# Mutating a minibinder against a thiamine phosphate synthase/TenI protein

The target is a thiamine phosphate synthase/TenI domain-containing protein from an Opitutae bacterium.

Target sequence: MSQLPSLILISPPTFKTGEVDLLCKLFDAGLKRFHLRKPNCKSEKLREYLKQVPRKYLPNIVIHRYSELVKEFDLGGYHYRSDEPSSEIFSTSSRSYHNLNELKDMSEKLDYIFFGPVYESISKSGYKPKVPLSEIFSLFKSNEFQESPNKPKIYALGGVRRKKLKRLSEVGFDGVALLGSVWGSRDPVKAFKEFVNFEVGNSVFLNQL

Starting binder: MKKNFTEEDYDRVFKLMLKRSGLESGDAEPKEIMKEFVKLFMNEKLPEFKEDISEEDVVEKGMEYYYFYMLFQ

All structures and binding outcomes here are computed predictions, not measurements.

1. Does F72→H improve the fit with the target? No, predicted binding is about unchanged. F72, on the binder's third helix, lies against the target's H98 and P117. Histidine keeps the H98 contact and gives up the proline, so a smaller, more polar ring seems tolerable. The starting design remains the running best.

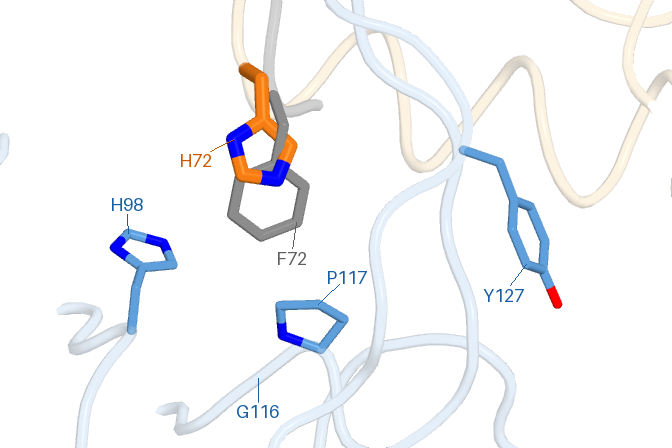
F72→H beside target residues H98, G116, P117 and Y127, with the old side chain gray, the new one orange and the target's residues blue. In every panel, a dashed line is a polar contact in that particular model; a bond that most other predictions lack is treated as absent in the text.

2. How is binding affected by E60→K? Positively, according to the prediction. This third-helix glutamate only grazes the target's G184, S185 and R186, and lysine just brushes G184. Elsewhere, the binder's E64 loses touch with target S181, and its L71 loses a backbone hydrogen bond to target R37. These contacts don't explain the gain, but K60 is carried forward in the new running best.

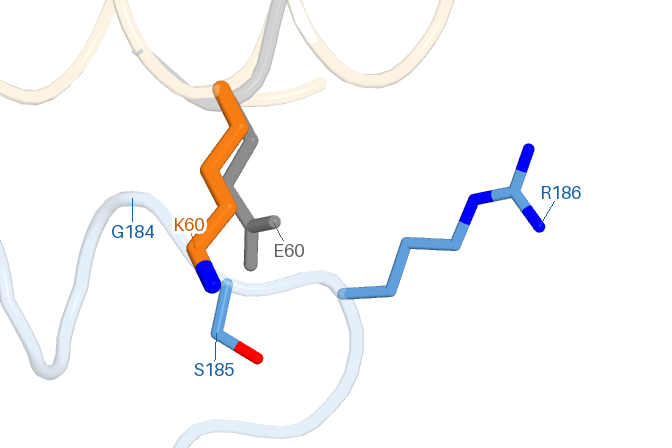
E60→K with the target's G184, S185 and R186.

3. Is the R20→E variant a stronger binder? No, it is predicted to be far weaker. From the first helix, R20 hydrogen-bonds to the target's G184 backbone and rests against R186, despite their shared positive charge. Glutamate might look like a better partner for R186, yet the variant cannot be placed reliably on the target. It is shorter and cannot donate arginine's hydrogen bond, which may matter more than charge. R20 stays.

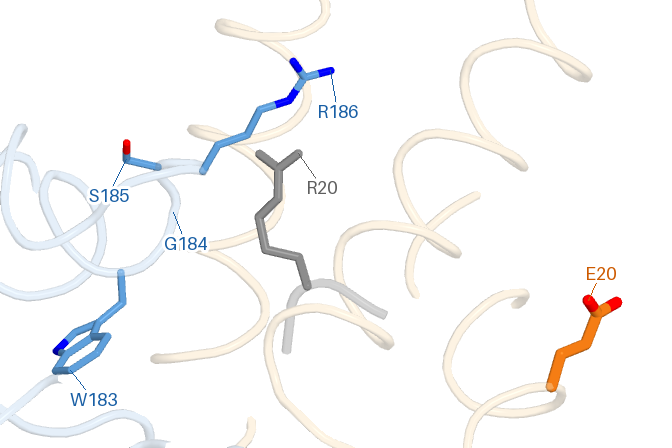
R20→E, overlaid on the earlier design's pose, with target residues W183 through R186.

4. Is L46→N bad news for binding? Yes, very bad news in the prediction. L46, on the second helix, meets the target's I122, and with asparagine no dependable binding arrangement emerges. A polar amide is probably a poor substitute for leucine against a greasy isoleucine, so the mutation is dropped.

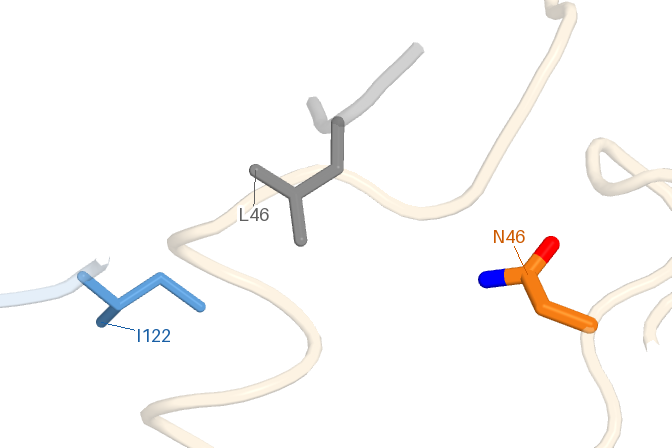
L46→N, superimposed on the earlier pose, with the target's I122.

5. Would F41→M be a gain or a loss for binding? A large predicted loss. F41 is another second-helix residue touching the target's I122. Methionine is also hydrophobic, though more flexible, yet the variant has no convincing position on the target. That single contact doesn't reveal why, and the running best keeps F41.

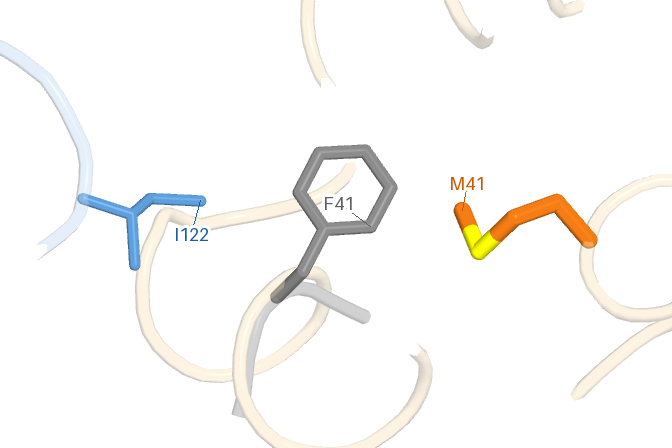
F41→M and the target's I122, shown in the earlier design's pose.

6. Does E24→L make the interface more complementary? No, predicted binding worsens sharply. E24 sits in a binder loop and forms a salt bridge with the target's K45. Leucine has no charge to offer that lysine, and the variant's placement becomes uncertain. The bridge may help hold the loop against the target, and E24 is retained.

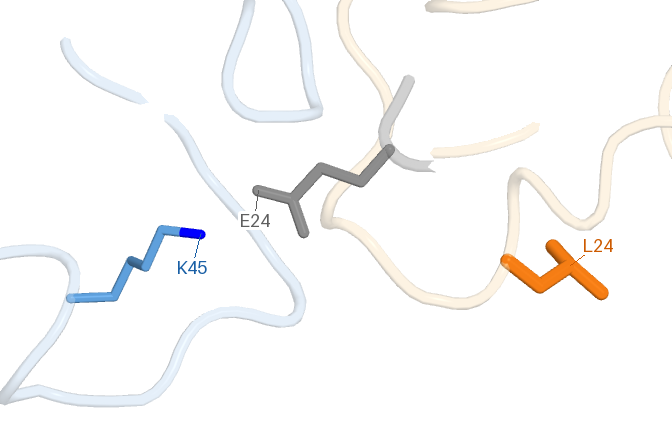
E24→L next to the target's K45, overlaid on the earlier pose.

7. What does M63→N do to binding? It greatly weakens it in the model. M63, on the third helix, leans on the target's G184, and the asparagine variant finds no trustworthy pose. Glycine has no side chain, so a long nonpolar residue can settle close to its backbone, something a short polar one probably does less well. M63 stays.

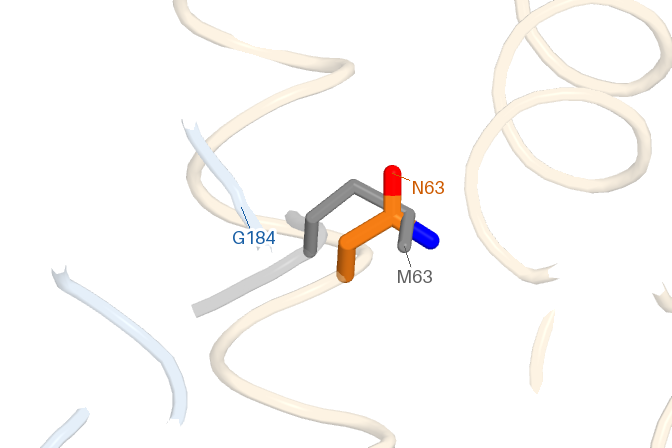
M63→N beside the target's G184.

8. Does the F41→V variant bind more strongly? No, it is expected to bind about as well. Valine gives up phenylalanine's contact with the target's I122 and makes no lasting replacement, while the binder's E36 gains a salt bridge to target K124. That bridge may compensate. The ring therefore seems dispensable, though the contacts leave unclear why methionine fares so much worse than valine. The running best is unchanged.

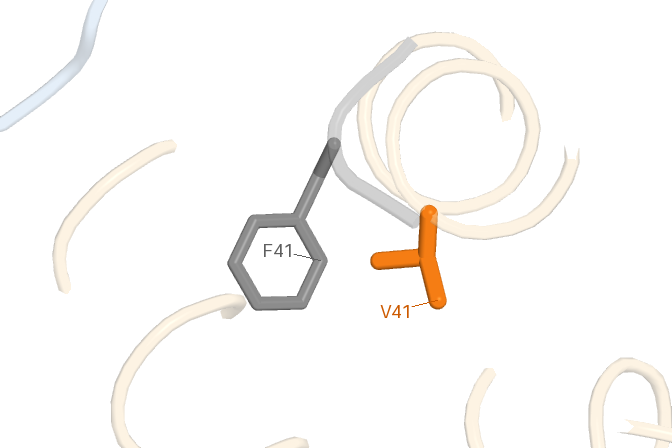
F41→V, with the old binder laid onto the new pose and no target residue near enough to draw.

9. Does Y67→S spell trouble for binding? Yes, serious trouble is predicted. Y67 reaches from the third helix into a largely nonpolar patch formed by the target's P12, P13, L179, G180 and W183. With serine, the binder cannot be confidently positioned. A side chain that small would probably leave the patch unfilled, and tyrosine is kept.

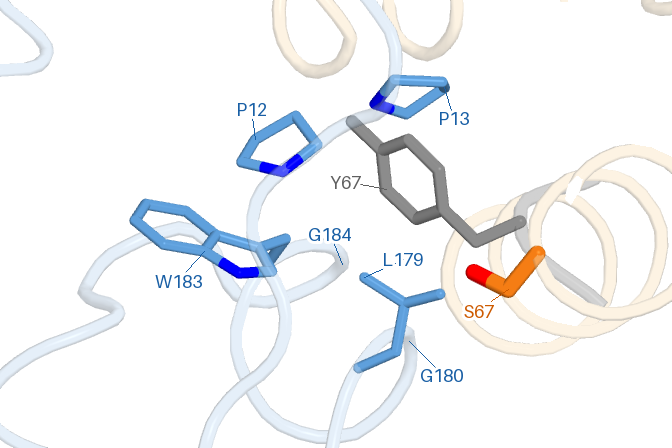
Y67→S among the target's P12, P13, L179, G180, W183 and G184.

10. Is F68→Q a gain or a loss? A predicted gain. On the third helix, F68 touches the target's P117, S121 and G158, whereas glutamine keeps only S121. Meanwhile the binder's K45 gains a salt bridge with target E120, although its E48 also comes near that negative charge. A slimmer, polar side chain may suit the serine's surroundings and let the second helix settle against this target loop. Q68 joins K60 in the new running best.

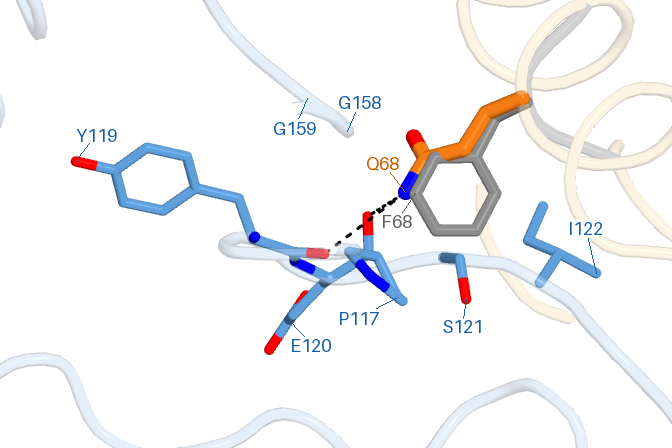
F68→Q with the target's P117, Y119 through I122, G158 and G159.

11. Does M34→L improve the match to the target? No, computed binding is essentially the same. Neither side chain at this second-helix position keeps up a contact with the target. Exchanging one hydrophobic residue for another here seems to matter little, and the mutation is not adopted.

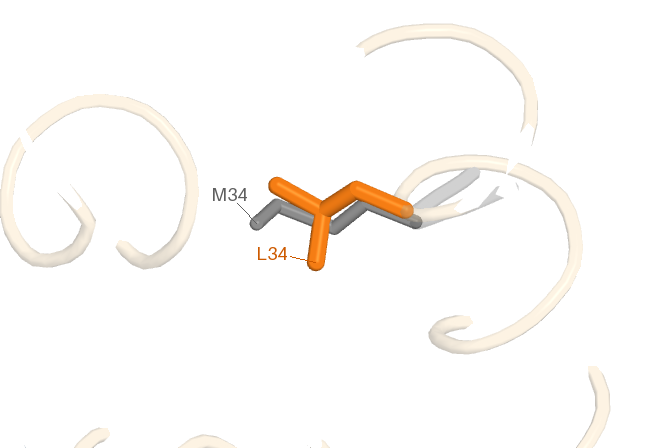
M34→L, with no target residue close enough to show.

12. How does binding respond to E64→H? Very negatively, in the prediction. E64, on the third helix, touches the target's G180, and histidine touches both G180 and S181. However, the binder's L40 loses target I122, and its K45 and E48 move away from target E120, breaking the K45 salt bridge. Replacing the acid with a ring may shift the binder enough to loosen the second helix's hold. E64 stays.

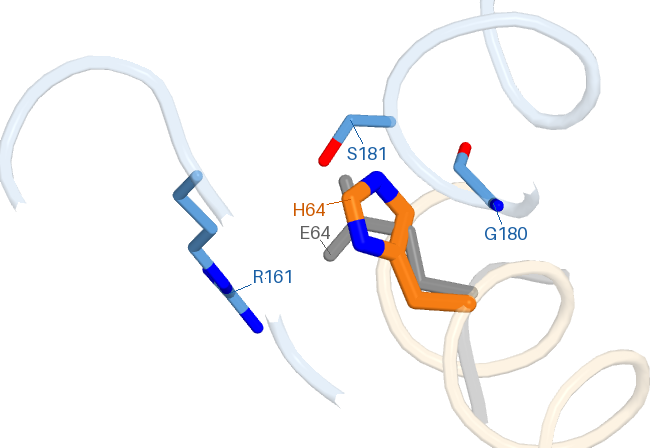
E64→H near the target's R161, G180 and S181.

13. Is the Q73→L variant a tighter binder? No, it is predicted to be weaker. At the binder's C-terminus, glutamine skims the target's S123, and leucine skims K124 instead. The binder's E44 and L46 gain contact with target Y127, and its L71 regains the backbone hydrogen bond to R37. But the same second-helix contacts with target I122 and E120 are lost as with E64→H, which suggests they are worth more than the additions. Q73 is kept.

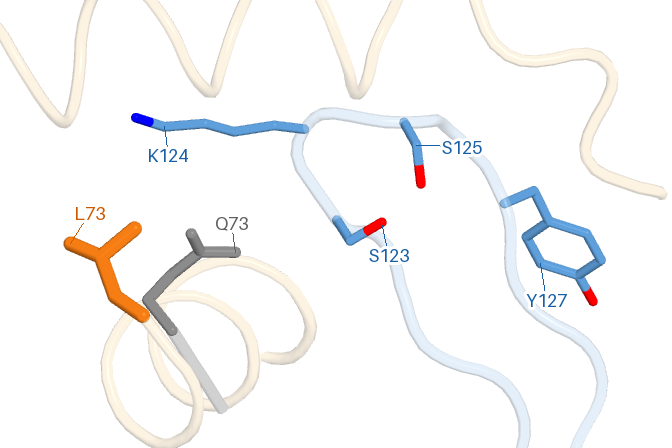
Q73→L alongside the target's S123, K124, S125 and Y127.

14. Is R12→Y bad news for the binder? No, it is predicted to be neither good nor bad. This first-helix position has no persistent target contact as either arginine or tyrosine. That probably explains why so large a chemical change has so little effect, and the running best stands.

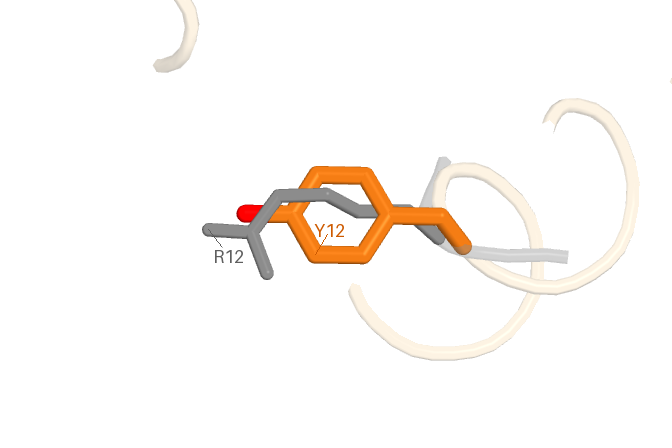
R12→Y, with no target residue within drawing range.

15. Would Y67→Q bring a gain or a loss? A heavy loss, as modelled. Glutamine is longer than serine, but this variant also lacks a reliable pose. Together, the two results suggest that the target's patch around P12, P13, L179 and W183 needs a broad ring or similar nonpolar bulk. Y67 remains.

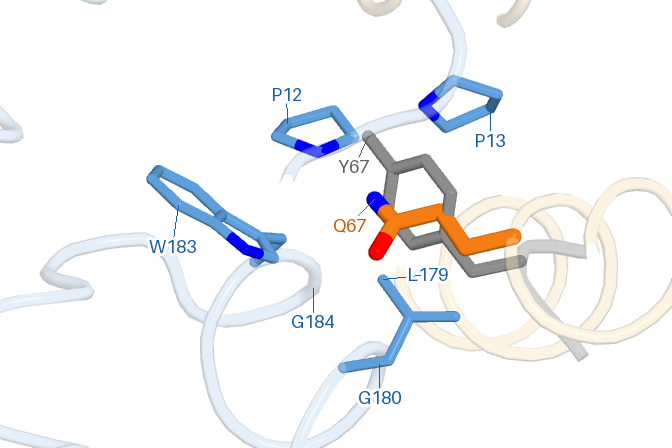
Y67→Q with the target's P12, P13, L179, G180, W183 and G184.

16. Does R20→W improve complementarity with the target? No, predicted binding is much worse. Tryptophan keeps the backbone hydrogen bond to target K16 and still lies against R186, now without charge repulsion, but loses both the hydrogen bond and the packing at G184. The binder's G22 also loses its hydrogen bonds to target T17, and its P30 leaves target T14. New contacts from binder E48 to target S123, and a hydrogen bond from binder Q68 to the target's G159 backbone, apparently do not compensate. As with glutamate, arginine's reach to G184 may be what is missed, and R20 stays.

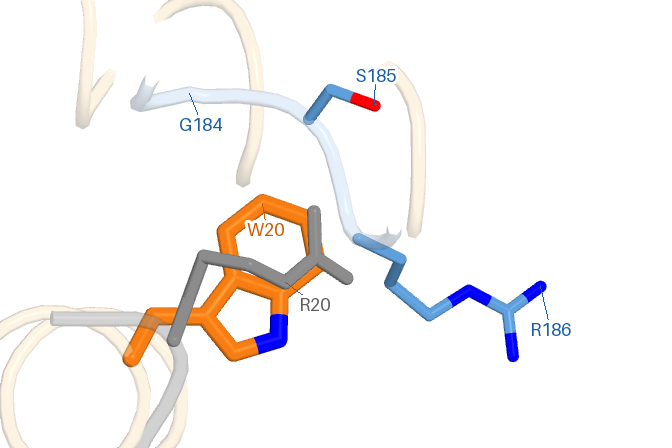
R20→W beside the target's G184, S185 and R186.

The best design overall carries E60→K + F68→Q. It is predicted to bind far better than the starting design, and its interface is modelled with confidence.

Final binder: MKKNFTEEDYDRVFKLMLKRSGLESGDAEPKEIMKEFVKLFMNEKLPEFKEDISEEDVVKKGMEYYYQYMLFQ

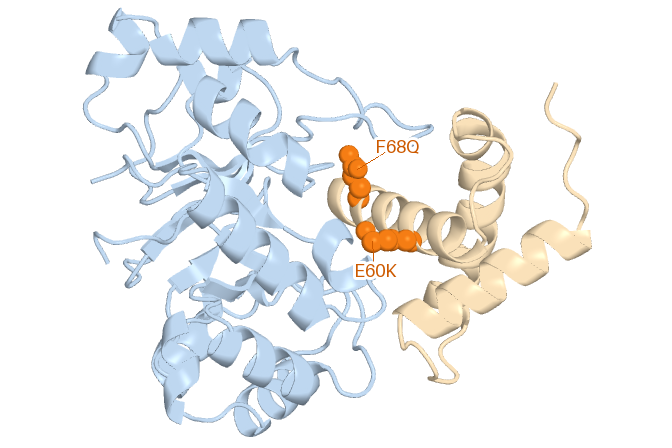
The final complex, with the target pale blue, the binder pale orange and the side chains that differ from the start as orange spheres.

What does this target want from a binder? The predictions favor a large aromatic residue at binder position 67, filling the patch around the target's P12, P13, L179 and W183, with M70 and L71 adding hydrophobic contact nearby. At the target's G184, they favor arginine at binder position 20 to hydrogen-bond to the backbone, and a long nonpolar side chain at 63 to lie against it.

The target's I122 is met by the binder's hydrophobic F37, L40, F41 and Y65, while binder K45 pairs with target E120. The predictions also prefer leucine to asparagine at binder position 46, glutamine to phenylalanine at 68, lysine to glutamate at 60, and keeping the glutamates at 24 and 64. Positions 12, 34 and 72 tolerate the substitutions tried, and 41 accepts valine but not methionine.

The predictions argue against small or flexible polar residues at 67, asparagine at 63, and replacing R20 merely to relieve its like-charge encounter with target R186. They also count against mutations such as E64→H and Q73→L, which add contacts in one place while loosening the second helix's grip on the target's E120 and I122.